The target is an Fe-S metabolism associated domain-containing protein from Enterocloster, possibly just one domain of it. The site is a largely helical surface bordered by loops, and the binder is a nanobody. All structures, and every judgment of whether a change helps or hurts binding, come from computation rather than measurement.

Target sequence: MASLQLLYQWCERFHQADLLEQYDILLEQGMKLKEDAAICLEEYKIPGCKVNFYLNVYRREGKLKIRARSDSLLVCGVIAILKEIYEEDTEEICAKGGPMKLVEAIEDRIINPDIKQNGLKKLCEAMEMAAEVR

Starting nanobody: QVQLQESGGGLVQPGGSLRLSCAASGSIFRIKQVGWYRQAPGKQREPVAISNSDGETVYAEPVKGRFTISRDNAQNKVYLQMNSLKPEDTAVYYCWLYTDRGTEISWGQGTQVTVSS

Here is the predicted structure of the unmutated complex.
Amino acid sequence: MASLQLLYQWCERFHQADLLEQYDILLEQGMKLKEDAAICLEEYKIPGCKVNFYLNVYRREGKLKIRARSDSLLVCGVIAILKEIYEEDTEEICAKGGPMKLVEAIEDRIINPDIKQNGLKKLCEAMEMAAEVR
Amino acid sequence: QVQLQESGGGLVQPGGSLRLSCAASGSIFRIKQVGWYRQAPGKQREPVAISNSDGETVYAEPVKGRFTISRDNAQNKVYLQMNSLKPEDTAVYYCWLYTDRGTEISWGQGTQVTVSS
Repeated sequence: MASLQLLYQWCERFHQADLLEQYDILLEQGMKLKEDAAICLEEYKIPGCKVNFYLNVYRREGKLKIRARSDSLLVCGVIAILKEIYEEDTEEICAKGGPMKLVEAIEDRIINPDIKQNGLKKLCEAMEMAAEVR
Repeated sequence: QVQLQESGGGLVQPGGSLRLSCAASGSIFRIKQVGWYRQAPGKQREPVAISNSDGETVYAEPVKGRFTISRDNAQNKVYLQMNSLKPEDTAVYYCWLYTDRGTEISWGQGTQVTVSS
């Protein structure tokens, strides 16, 4: 259960961190997110976000593929962690509510409520839906 | 290639003020998110202030109410206004930028702020 164990390790890491440590973690992780210029198109854009958010999540050869970008480097940090947890596992990896546990472990002031309401929530929903589709 | 240069540091007495600047040079780009870090001798670096892309700002508790982060996107500059300075604010201050051309962080030089009575 590599993805589930890694999810809980990340959640614990954020629970133990104070606000500024969480910012440092997210900045470091966001800088690791590989470039994906092709995702920044209107067709992938999530409407209603003050901060631009783009996503396309699908399943290929049993693996979850998570393409997403935000104009917030901190949100990109969350995206990078979700990719680390879920993209390599081909088992039952996106239990209902699993990805949102990570988002909920992060202090609300770091994640803009509009982004959390529209962007990251939509990403988590897309991940769960893609994990179920065959 | 985008390069960052911090400036505006110096020696100041307790209660004084300084305004730090971070100038970005290079190709035309759009600033999405910005922040400041500091590092005192013998200590780990710590975040000081962050301006999120939606205009929200977050400050470290020791500087809340005394420091103000701002930016001038037209001139590709970021500022840190530091008021009511204390000896505990003595550190090298670094800025970072997240732009449509990638992320820029300056860790090597920064600008020295020294607050002494």

Numbering runs sequentially along each chain, without an antibody scheme. Each step mutates the current lead, initially the starting nanobody, and is compared with it.

What do S53R, D54K and Y98F do? In CDR2, S53 grazes target V51, D71 and S72, and D54 rests on V51. Y98 in CDR3 lies against target residues 71–73 and hydrogen-bonds to the S70 backbone.

Prediction: Binding is sharply reduced, with no reliable pose. Phenylalanine lacks the hydroxyl for that bond, but the long, positive CDR2 side chains could also be responsible.

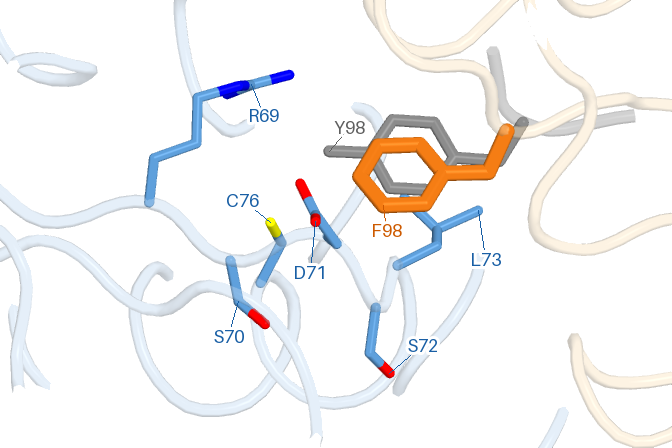
Y98F near target S70, D71, S72 and L73, with the old side chain gray, the new one orange and target residues blue. Here and below, any dashes link polar atoms that lie close in one sampled model; the description keeps to bonds found in a majority of the models.

What about K32R with Y98I? K32 in CDR1 forms a salt bridge with target D71, which Y98 also touches.

Prediction: This variant binds more weakly and has no dependable pose. Arginine keeps the charge, so its different shape or the loss of the tyrosine may matter.

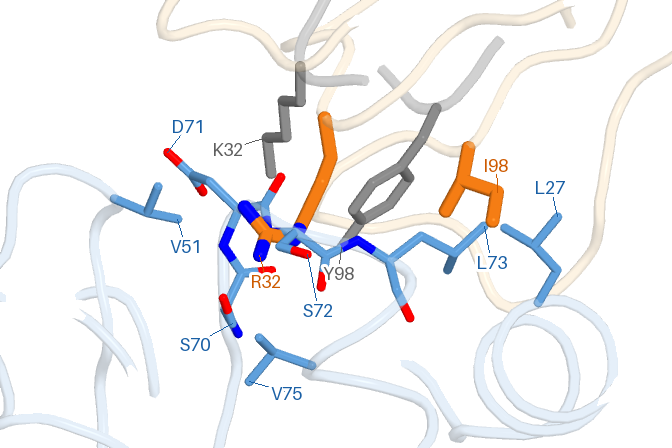
Y98I and K32R near target S70, D71, S72 and L73.

How do K32I, Q33I, I50P and I105E fare? K32 pairs with target D71, Q33 hydrogen-bonds to the L73 backbone, I50 leans on Y23, and I105 on M31.

Prediction: The set greatly diminishes binding, leaving the pose uncertain. It removes polar links, and proline may distort the CDR2 strand.

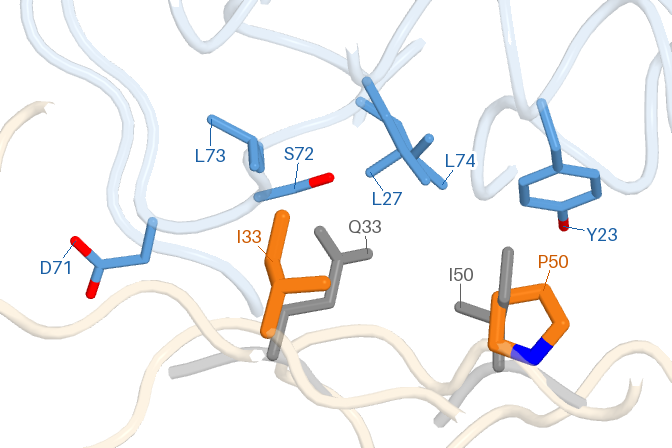
Q33I and I50P near target Y23, L27 and L73.

What follows from K32P, N52Q, S53R and I105L? K32 and I105 meet target D71 and M31, while N52 brushes L74 and S53 skims V51, D71 and S72.

Prediction: The variant is far less likely to bind and finds no clear placement. Proline might bend CDR1, or the longer CDR2 residues might crowd the target.

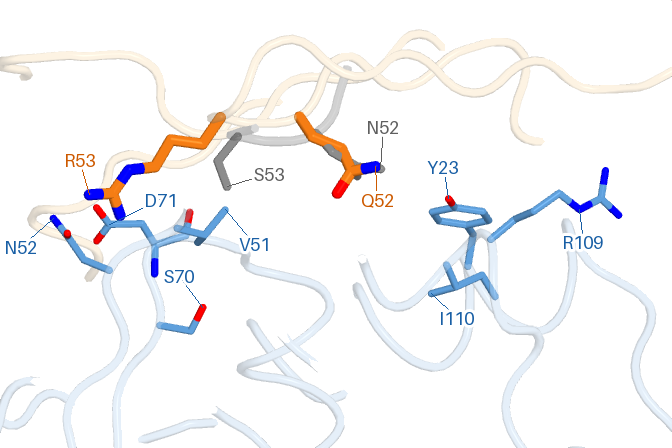
N52Q and S53R near target Y23, V51 and D71.

And Q33K, S53D, D54M and T103S? Q33 bonds to the target's L73 backbone, S53 sits lightly by D71, D54 touches V51, and T103 touches M31.

Prediction: The combination is strongly unfavorable, with no trustworthy pose. Repulsion between binder D53 and target D71 is one possible cause.

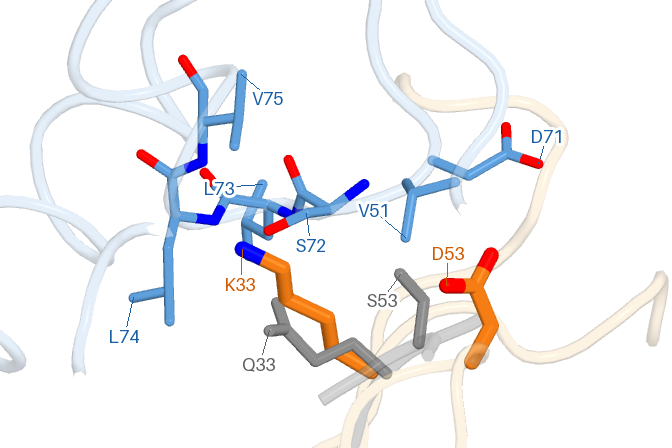
Q33K and S53D near target V51, D71 and L73.

What comes of E56I and G102S? E56 in CDR2 just reaches target N112, and G102 in CDR3 has no lasting contact.

Prediction: Binding is improved, making this the current lead. I56 only grazes target I111 and S102 stays free, so direct contacts explain little. The pose shifts, however: binder P47 gains target D24, I50 gains L20, and D54 gains P113. CDR1 loses R30's salt bridge and K32's packing with D71, along with Q33's backbone bond.

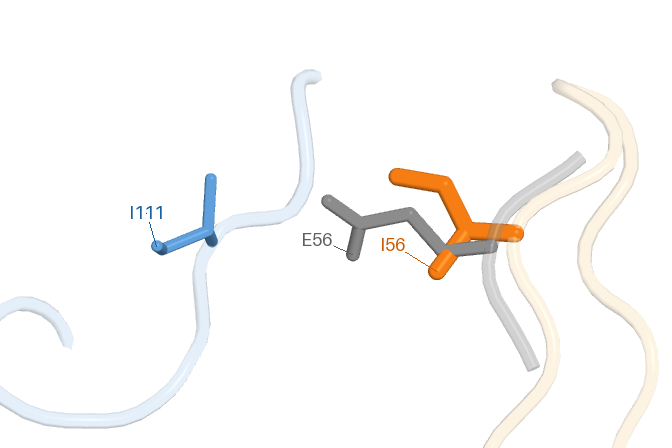
E56I beside target I111.

What do N52L, I56L and V58P bring? N52 now lies on target Y23 and hydrogen-bonds to it and N112. I56 brushes I111, and V58 covers L19, L20 and Y23.

Prediction: The nanobody binds much more weakly, without a settled pose. Leucine cannot supply N52's side-chain bonds, and proline may disturb a strand facing the hydrophobic patch.

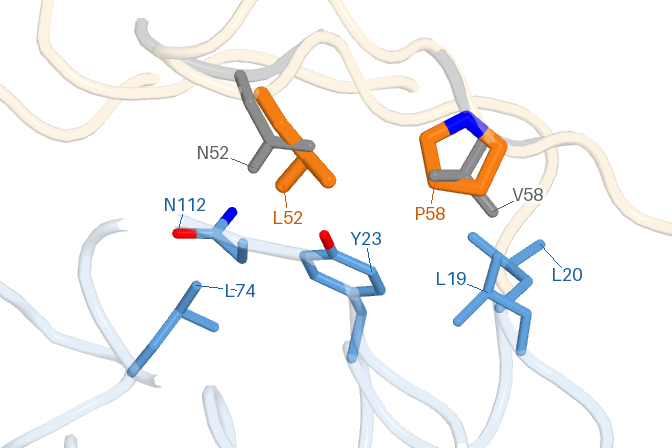
V58P and N52L near target L19, L20, Y23 and N112.

How does N52L fare alongside I50R and W96F? N52 bonds to target Y23 and N112, I50 contacts L20 and Y23, and W96 in CDR3 rests on L27.

Prediction: Binding is greatly reduced, and no credible pose emerges. Besides the lost bonds, arginine probably places a charge among nonpolar residues.

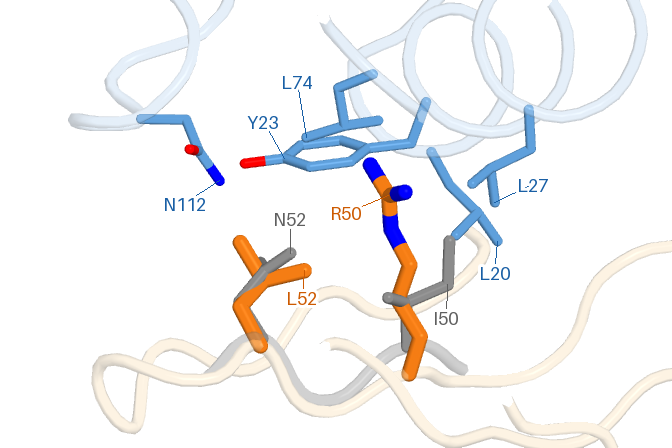
I50R and N52L near target L20, Y23 and N112.

What happens with N52Y, G55D and I105R? N52 bonds to target Y23 and N112, G55 makes no persistent contact, and I105 sits against M31 and L73.

Prediction: The trio boosts binding and becomes the current lead. In a shifted pose, Y52 lies against target Y23, L27 and L74 and hydrogen-bonds to S72 and D114. R105 forms salt bridges with D24 and E28, while D55 stays free. Binder Q33 and I50 gain L27 as W96 loses it. Tyrosine plausibly suits this spot by combining a broad ring with a polar tip, though the mutations share the credit.

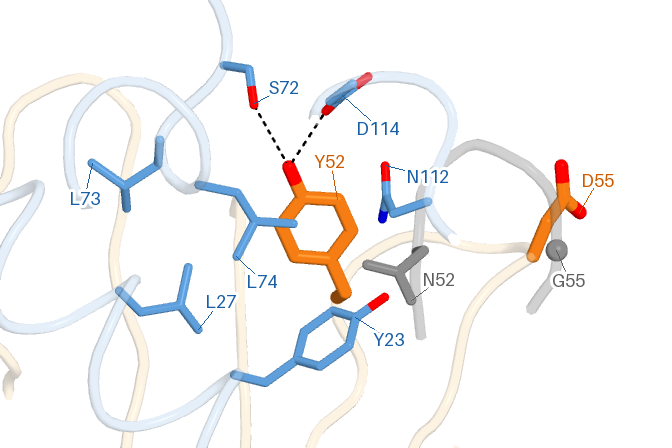
N52Y and G55D near target Y23, L27, S72, L74 and D114.

What about Q33I, V34A, D54E and R105Y? Q33 touches target L27, V34 and D54 have no steady partners, and R105 pairs with D24 and E28.

Prediction: This variant binds more tightly and takes over as the current lead. I33 contacts target L27 and L73, Y105 settles on M31, and A34 and E54 remain free. Binder W96 regains L27 while Y98 leaves it. Added hydrophobic packing may outweigh the lost salt bridges. Q33I also appeared in an unfavorable set, so its companions or the pose probably matter.

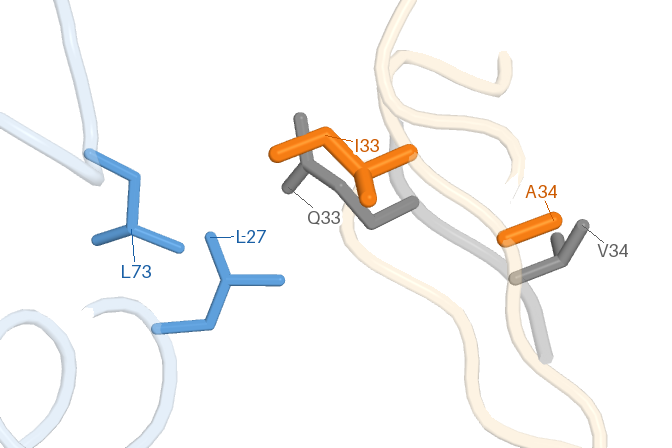
Q33I and V34A near target L27 and L73.

Where do I33N, Y52D, I56E and S102G lead? I33 meets target L27 and L73, Y52 spans Y23, L27 and L74 while bonding to S72 and D114, and I56 touches Y23. S102 has no regular partner.

Prediction: Binding falls steeply, and the pose is unresolved. Polar groups likely suit this hydrophobic patch poorly, and binder D52 could repel target D114.

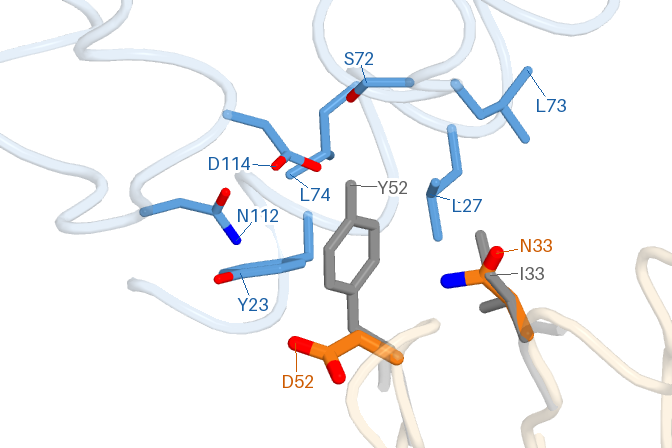
Y52D and I33N near target Y23, L27, L73 and D114.

What is the effect of I33W, I50V and Y105V? I33 contacts target L27 and L73, I50 nestles among L20, Y23, D24 and L27, and Y105 covers M31.

Prediction: The set is highly unfavorable and yields no firm pose. All remain hydrophobic, suggesting that size matters: tryptophan may crowd, and the valines may leave gaps.

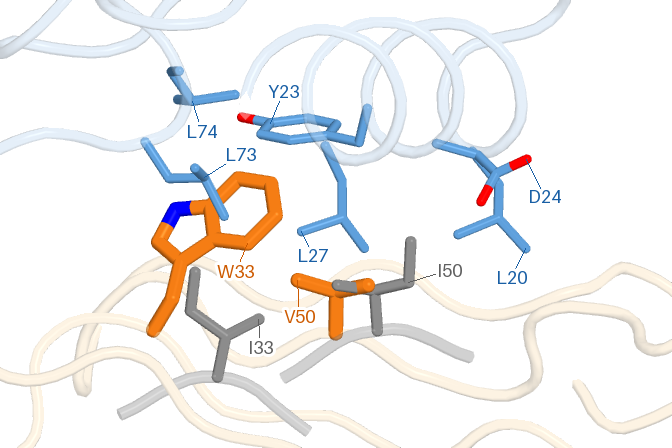
I33W and I50V near target L20, Y23, L27 and L73.

And I50V with I56L, V58Y and Y105K? Binder I50, I56 and V58 surround target Y23, with V58 also on L19 and L20, while Y105 meets M31.

Prediction: Binding becomes much less likely, with no reliable placement. Reshaping these neighbors together may spoil the fit around Y23.

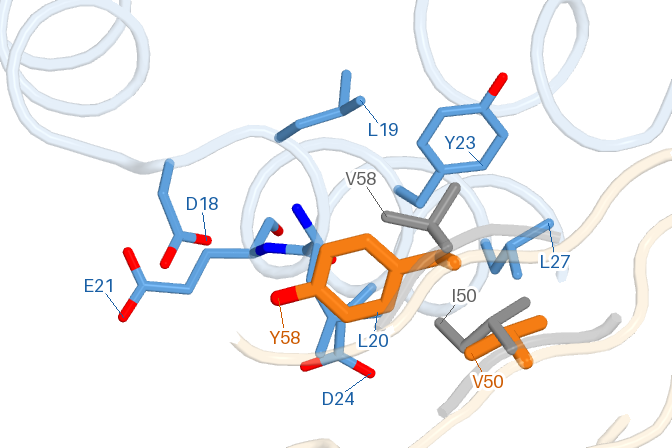
V58Y and I50V near target L19, L20 and Y23.

What do V58W and Y98L change? V58 sits against target L19, L20 and Y23, and Y98 now lies on M31 and L73.

Prediction: The pair markedly diminishes binding, leaving no convincing pose. Tryptophan may be too bulky for valine's place, and leucine may cover less than tyrosine.

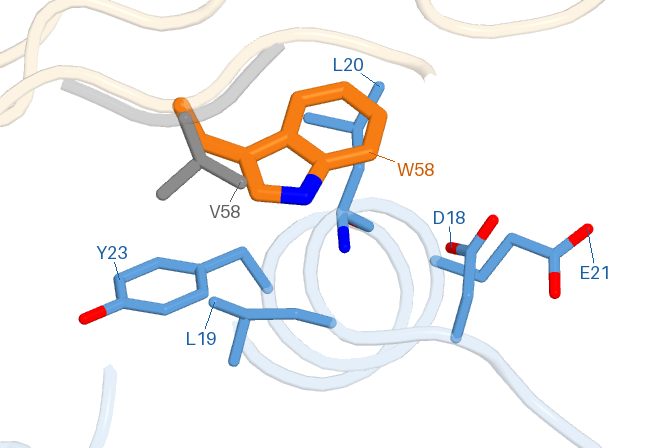
V58W near target L19, L20 and Y23.

How do K32H, Y59I and Y105E fare? K32 and Y59 only graze target D71 and L20, respectively, while Y105 rests on M31.

Prediction: The nanobody binds far more weakly, with no dependable pose. Glutamate trades a ring for a negative charge that nearby target D24 and E28 could repel.

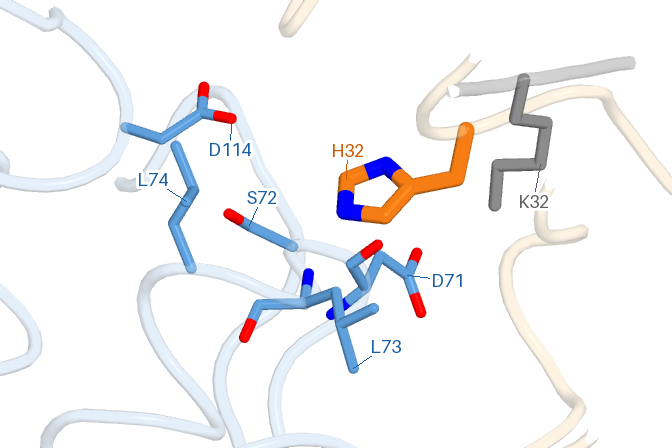
K32H near target D71, S72 and L73.

The best design overall carries Q33I, V34A, N52Y, D54E, G55D, E56I, G102S and I105Y. It is predicted to bind far more tightly than the start, with a confidently modelled interface.

Final nanobody: QVQLQESGGGLVQPGGSLRLSCAASGSIFRIKIAGWYRQAPGKQREPVAISYSEDITVYAEPVKGRFTISRDNAQNKVYLQMNSLKPEDTAVYYCWLYTDRSTEYSWGQGTQVTVSS

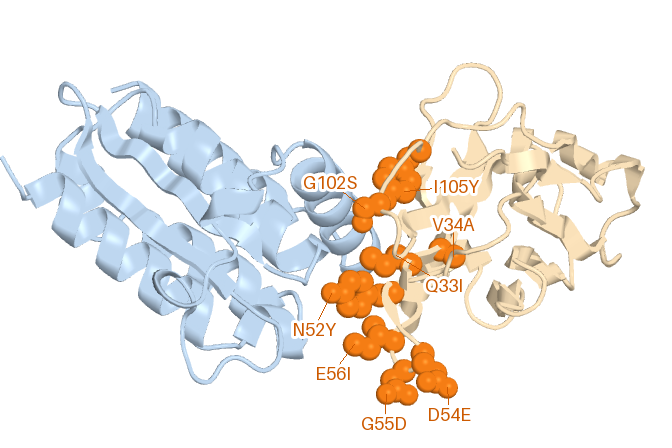
The final complex, with the target pale blue, the binder pale orange and side chains that differ from the start as orange spheres.

The predictions favor close hydrophobic coverage of target L19, L20, Y23, L27, M31, L73 and L74. Branched binder residues I33, I50, I56 and V58 supply part of it, helped by framework P47, while aromatic W96, Y98 and Y105 gather around M31. Tyrosines add polar anchors: binder Y52 packs while bonding to target S72 and D114, and framework Y37 bonds to D24. The original salt bridges to D71 appear dispensable.

The predictions disfavor proline or charge at binder positions 50 and 58 where tried, shrinking I50, large rings at 58, tryptophan at 33, acids at 52 or 105, and replacing Y98. Because every mutation came with others, these preferences remain inferences from combinations.